Designing a nanobody against a fungal glutathione peroxidase

The target was a protein annotated as a glutathione peroxidase from Basidiomycota, possibly a single domain of it. The site lay across several helices, an adjoining loop and a stretch of strand, and offered a mixture of charged, polar and hydrophobic side chains.

Target sequence: MTSEEIKKKVEDAINDHAIVAFTKSHCPYCKATKKTFEELNKEIHVVELDQCEDGAEIQAYLKTKTGQGTVPNIFIHQNHIGGNSDLQKLKEEGELLKMFH

Starting nanobody sequence: QVQLVESGGGLVQAGDSLRLSCAASGLTLSTHYSGWFRQAPGREREFVASIDPAGGTDYGTDSVKGRFAISRDNAKNTMYLQMNSLKPEDTAVYYCAASSLSSYIGPGSYWGQGTQVTVSS

Modelled complex:
Amino acid sequence: MTSEEIKKKVEDAINDHAIVAFTKSHCPYCKATKKTFEELNKEIHVVELDQCEDGAEIQAYLKTKTGQGTVPNIFIHQNHIGGNSDLQKLKEEGELLKMFH
Amino acid sequence: QVQLVESGGGLVQAGDSLRLSCAASGLTLSTHYSGWFRQAPGREREFVASIDPAGGTDYGTDSVKGRFAISRDNAKNTMYLQMNSLKPEDTAVYYCAASSLSSYIGPGSYWGQGTQVTVSS
Repeated sequence: MTSEEIKKKVEDAINDHAIVAFTKSHCPYCKATKKTFEELNKEIHVVELDQCEDGAEIQAYLKTKTGQGTVPNIFIHQNHIGGNSDLQKLKEEGELLKMFH
Repeated sequence: QVQLVESGGGLVQAGDSLRLSCAASGLTLSTHYSGWFRQAPGREREFVASIDPAGGTDYGTDSVKGRFAISRDNAKNTMYLQMNSLKPEDTAVYYCAASSLSSYIGPGSYWGQGTQVTVSS
């Protein structure tokens, strides 16, 4: 895919869904992220980068956009949250539920 | 109250260098993830460089990595972006930012007002 096609794919995923995570299928932190949203009864859109031909290019674009080159890479209402440790910290501090509204 | 104040922007010619400063008050930069983002007209804001509490640095693109250097002076509570070999495509408003809640610049982060850098050909 061209760089403009990669950008559109990423931005559409972020804009079209309230919660989106860019993940890899064998990543324990990605599994923990999914479990966290499941326990909160929140729907999550998942883009599995190791299941996409363009996964490496998507991951590179996300680093240019956010500064984060790792998975899981989590967005809530188009706001960049970070990875699983950042999600867990927000939950522990009572700040996560505020982001769904 | 937390304030981040950028300075050092201006109009320069291609090939010139500039050093941006971000003076912080109300927080200690050495205990926060902090960095620089930039936004050119008609484009989305993009990550330029970051520095973590241990002094580890990261950069957004290969073009930036070879030309820009982020640093921090803990005694002055000030972060810097040294920009060398400037190109017209580096023209943007440059923002400094520091995280309040996470390892990245995201929700609840503090942002400066921005400083304009214009690079003419």

The binder was a 121-residue VHH, numbered sequentially like the target, and at the start it had no reliably modelled pose. Each variant was built on the best design so far, called the template, and compared with it. All structures and effects of sequence changes were inferred from computer predictions, not measured.

1. Carrying D58Q/Y104Q, the binder formed a weaker predicted interaction than the starting template. The changes removed a negative charge from CDR2 and an aromatic ring from CDR3, leaving a neutral amide at each position. Neither design had a dependable pose, so no contact could explain the difference.

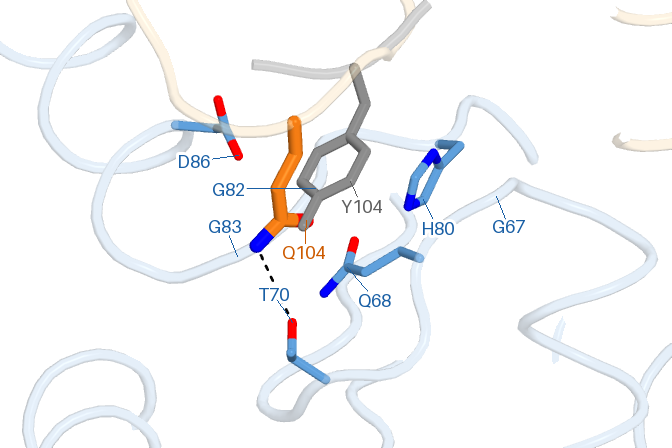
The Y104Q change near target G67, Q68, H80 and D86, with the old side chain gray, the new one orange and target residues blue. These views use one predicted model apiece and draw its polar contacts as dashes; the discussion ignores those that don't recur across predictions.

2. The D58Q/Y104N form was predicted to grip the target less tightly. Asparagine offered a shorter amide at position 104, but the placement of the binder remained uncertain. Since both variants shared D58Q, the effects of the two positions could not be separated.

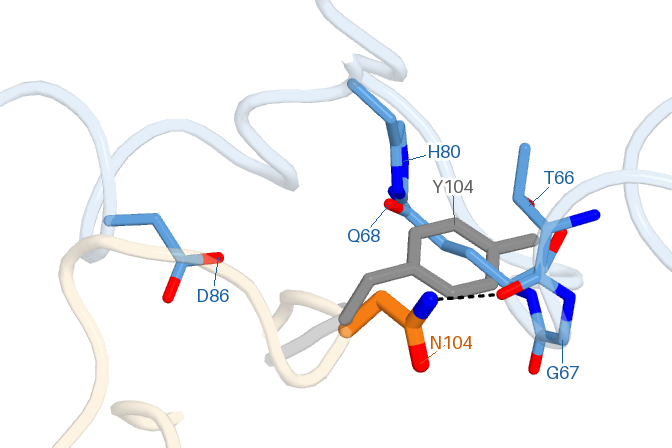
Y104N near target T66, G67, Q68, H80 and D86, with the old binder laid onto the new pose.

3. Incorporating L29F/G108R boosted predicted affinity. A pose now emerged, in which F29 in CDR1 made no consistent target contact and R108 in CDR3 grazed target E95 and M99. A positive side chain plausibly suited this acidic edge of the site, although the light contact did not establish which change helped. Both entered the template.

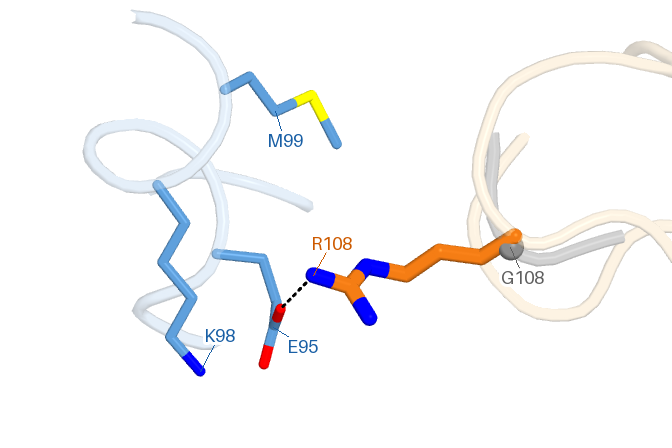
G108R beside target E95, K98 and M99.

4. With S34M/G56I, the modelled interaction was stronger than the template's. Neither position, in CDR1 and CDR2 respectively, touched the target consistently before or after, and binder S102 lost its packing on target D86. The contacts therefore did not explain the gain, which may have come from shaping the binder's own loops. Both changes were carried forward.

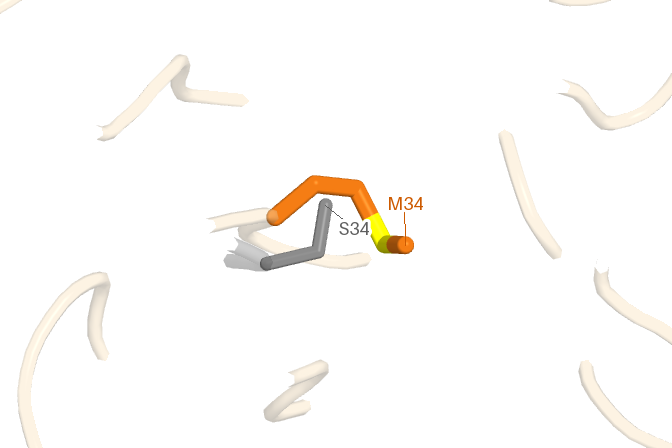
S34M, with no target residue close enough to be drawn.

5. The L101H/G106H form was predicted to hold the target far less tightly. In CDR3, L101 had packed on target K89, whereas H101 hydrogen-bonded to target E93. H106 packed on target H80, which glycine had only brushed. Binder E44 and P107 gained contacts with target Y61 and N79, but framework F47 left target T64. The new contacts apparently did not repay the lost packing, perhaps because histidine was a poor substitute against the hydrocarbon stem of lysine.

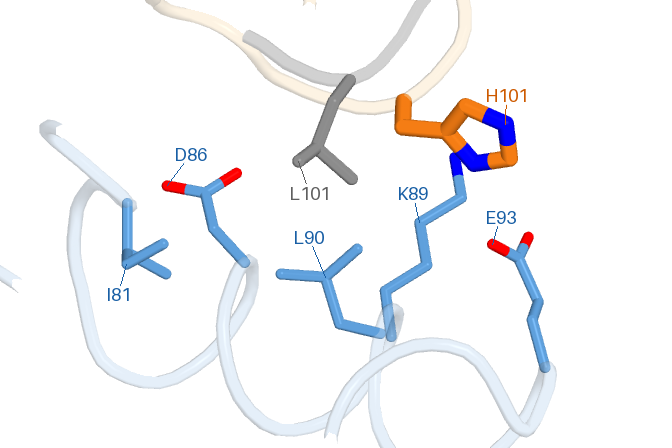
L101H among target I81, D86, K89, L90 and E93.

6. Introducing I105F/R108Q sharply reduced predicted affinity. In the template, binder I105 packed on target T66, and its backbone hydrogen-bonded to the T66 backbone and to target H80. Binder R108 by then formed a salt bridge with target E93. The variant had no reliable pose. A bulky ring could have disturbed the close backbone approach, and neutral glutamine could not supply the charge pair.

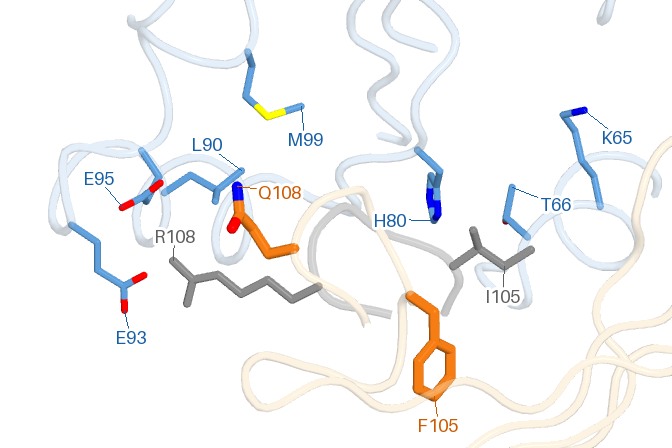
I105F/R108Q near target T66, H80, E93 and M99.

7. Bearing I105V/R108Y, the binder made a far weaker predicted interaction. The pose shifted: V105 only skimmed target H80, L90 and M99, and Y108 traded the E93 salt bridge for a faint touch on target T66. Binder Y104 also came away from target G67, Q68 and H80. Even a small trim at position 105, when paired with loss of the charge, seemed enough to unseat CDR3.

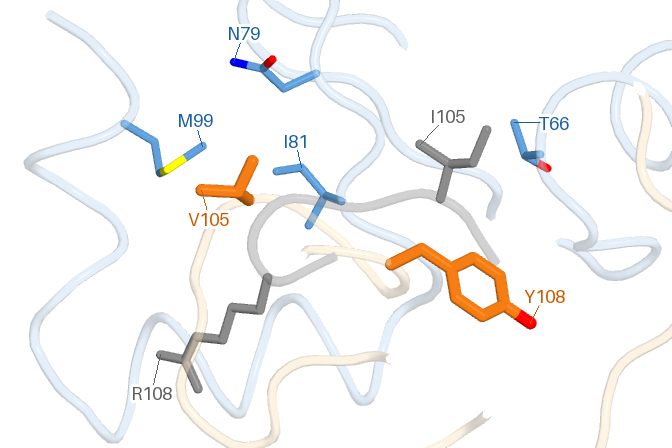
I105V/R108Y near target T66, N79, I81 and M99, with the old binder laid onto the new pose.

8. The L101F/Y104R form had a looser predicted grip. F101 extended the packing from target K89 to D86 and L90, and binder S100 and S102 gained hydrogen bonds to K89 and D86. However, Y104 had lain against target G67, Q68, H80, G82 and D86, hydrogen-bonding to the last, while R104 packed only on Q68. The gains around position 101 apparently did not offset the cost of the pair, and a long, charged side chain may have fitted position 104 poorly.

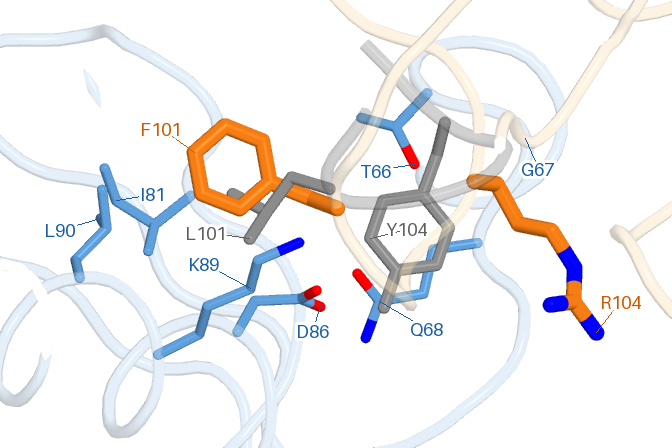
L101F/Y104R near target G67, Q68, D86, K89 and L90.

9. Incorporating Y59F/R108Y lowered predicted affinity. F59 in CDR2 kept the hydrogen bond to target K63, as expected for a bond made through the binder's backbone. Y108 again gave up the E93 salt bridge and just reached target T66. The pose shifted, with binder Y104 leaving target G67, Q68 and H80 for S85. A shift in both variants containing R108Y suggested that arginine helped to position the loop.

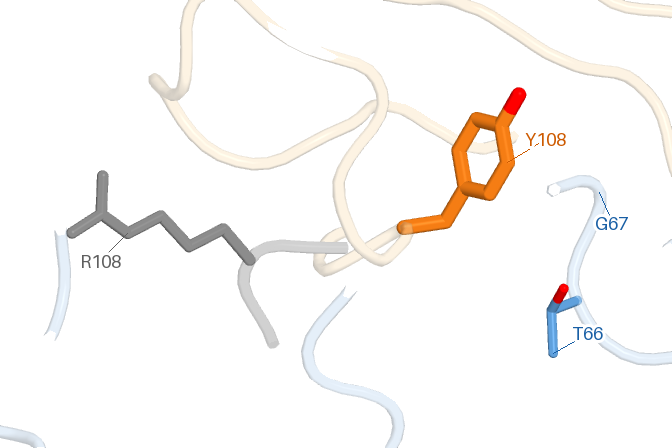
R108Y near target T66 and G67, with the old binder laid onto the new pose.

10. With Y59W/R108H, the computed interaction was weaker than the template's. W59 also preserved the backbone bond to target K63. H108, shorter than arginine and mostly uncharged, packed on target L90 instead of pairing with E93. Binder S100 and S102 gained backbone hydrogen bonds to target K89 and D86, while Y104 lost its packing on target H80 and G82. The missing charge pair was again a likely contributor.

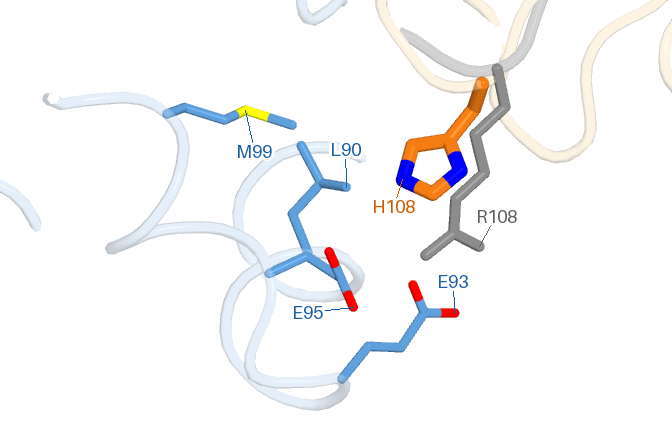
R108H among target L90, E93, E95 and M99.

11. The Y104T/R108S form was predicted to bind much more loosely. Two small hydroxyl side chains replaced the broadly packed tyrosine and the arginine that reached target E93, and no dependable pose remained. Giving up both sets of contacts at once may have left CDR3 with too little to hold it.

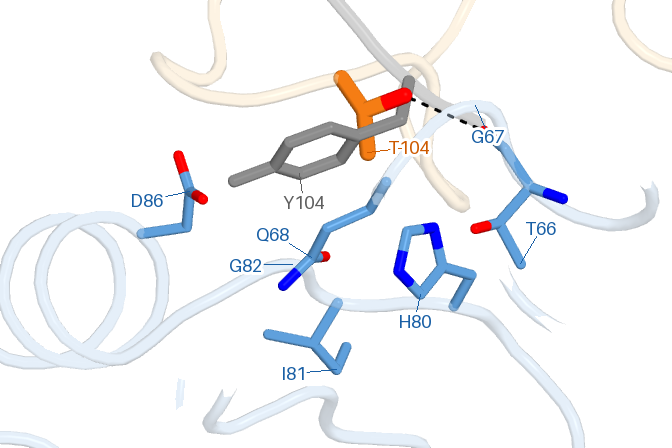
Y104T near target G67, Q68, H80, G82 and D86.

12. Introducing Y59F/L101G greatly reduced predicted affinity. The model could no longer place the binder with confidence. Y59F had been compatible with a pose in variant 9, so suspicion fell on glycine, which removed the side chain packed on target K89 and probably made the loop more flexible.

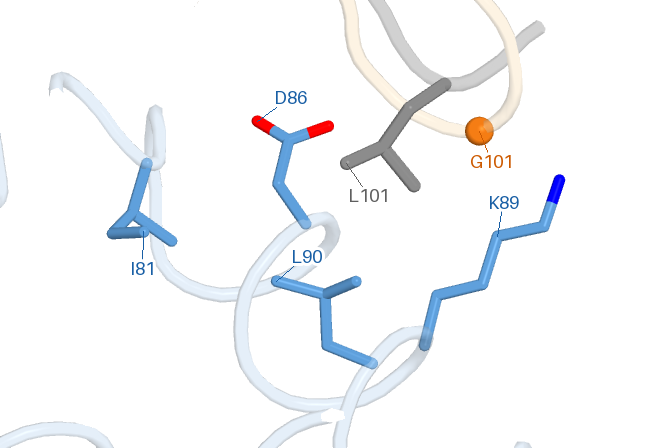
L101G near target I81, D86, K89 and L90, with the variant laid onto the earlier design's pose.

13. Carrying Y104L/G106L, the binder formed a far stronger predicted interaction. L104 made no consistent target contact, so the tyrosine's extensive packing had been dispensable in this combination. L106 packed on target I81, a hydrophobic match unavailable to glycine. Binder S102 gained backbone and side-chain hydrogen bonds to target D86, and S103 gained a bond to target H80. The loop seemed to have settled into a better fit, although neither change could be credited alone. Both joined the template.

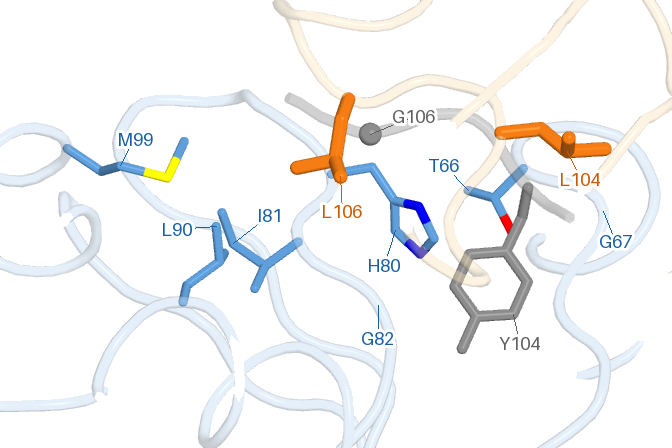
Y104L/G106L near target T66, G67, H80, I81 and L90.

14. The I105Y/R108Q form had a far weaker predicted grip than the new template. I105 had packed on target T66 and H80, and R108 had still paired with target E93. As in variant 6, an aromatic ring combined with a neutral amide left no reliable pose, suggesting that the remodelled loop still depended on one or both of these residues.

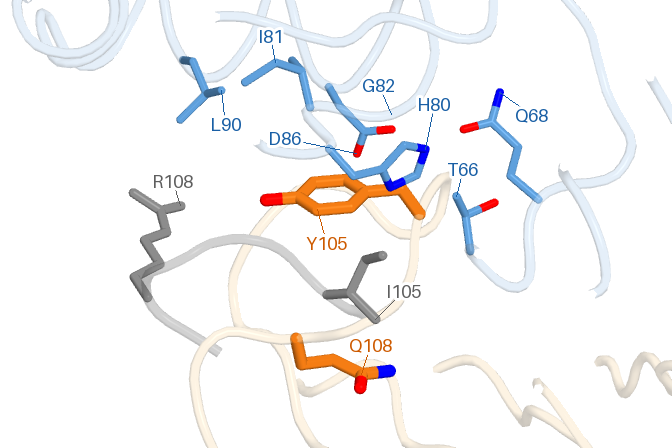
I105Y/R108Q near target T66, H80, I81 and L90, with the variant laid onto the earlier design's pose.

15. Incorporating S103G/P107V cut predicted affinity steeply. G103 lost the hydrogen bond to target H80. V107 retained proline's packing on target N79 and M99, added H80 and I81, and made a backbone-to-backbone bond with H80. Its neighbors rearranged, however: binder I105 left target T66 for I81 and D86, and L106 moved from I81 to H80. Removing a polar anchor and a rigid proline together probably disturbed the loop's alignment.

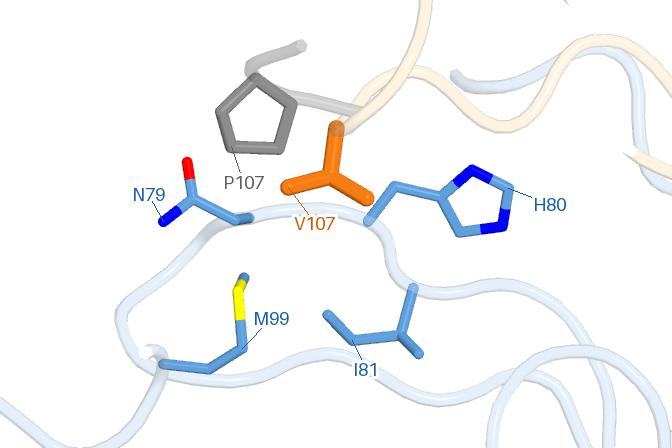
P107V beside target N79, H80, I81 and M99.

16. With L101F/I105H, the modelled interaction was far weaker than the template's. F101 added target D86 to the K89 and L90 packing, while H105 still packed on target T66 and H80 and hydrogen-bonded to the T66 backbone. Binder S100 gained a backbone bond to K89, and P107 lost target N79. These contacts did not account for so large a drop, though a polar ring at 105 or extra bulk at 101 may have fitted poorly.

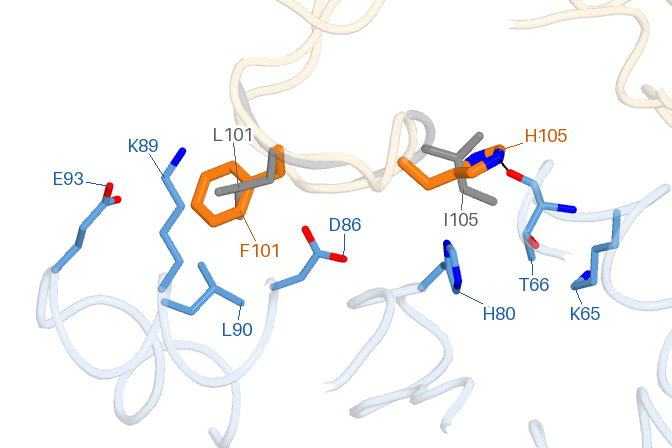
L101F/I105H near target T66, H80, D86, K89 and L90.

The best design was variant 13, which combined L29F/S34M/G56I/Y104L/G106L/G108R. It had a confidently modelled interface and was predicted to bind far better than the starting nanobody.

Final nanobody sequence: QVQLVESGGGLVQAGDSLRLSCAASGLTFSTHYMGWFRQAPGREREFVASIDPAGITDYGTDSVKGRFAISRDNAKNTMYLQMNSLKPEDTAVYYCAASSLSSLILPRSYWGQGTQVTVSS

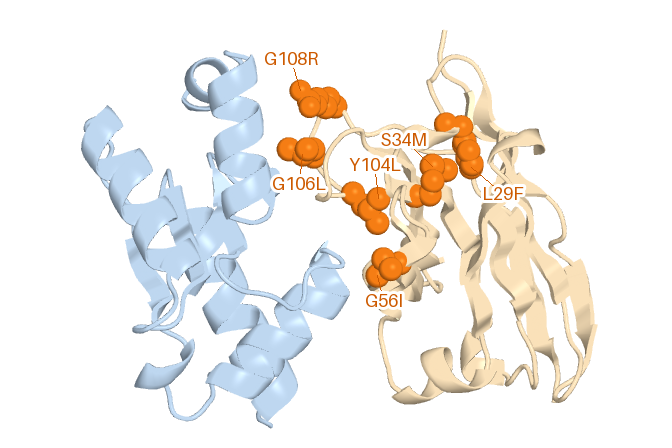
The final complex, with the target pale blue, the binder pale orange and side chains that differ from the start as orange spheres.

Overall, the predictions favored a CDR3 that combined aliphatic packing with a few polar anchors. Binder L101 lay on target K89 and L90, I105 on T66 and H80, L106 on I81, and P107 on N79 and M99. Small hydroxyl residues, S102 and S103, bonded to target D86 and H80, and the long, positive R108 paired with target E93. Leucine was favored at 104 alongside L106, despite making no consistent contact itself.

Outside CDR3, framework F37 packed on target T66, and F47 on K63, T64 and G67, with a backbone bond to T64. Acidic binder residues met target lysines, D58 with K63 and E44 with K7, although E44 also lay near the like-charged target E11. Position 59 bonded to K63 through its backbone and kept that bond with all three aromatic residues.

The predictions disfavored variants that removed the charge at 108, replaced I105 or L101, or gave up S103 and P107 together. Because every change was tested in a pair, these preferences remained inferences. They favored preserving the fit of the whole loop over simply adding contacts.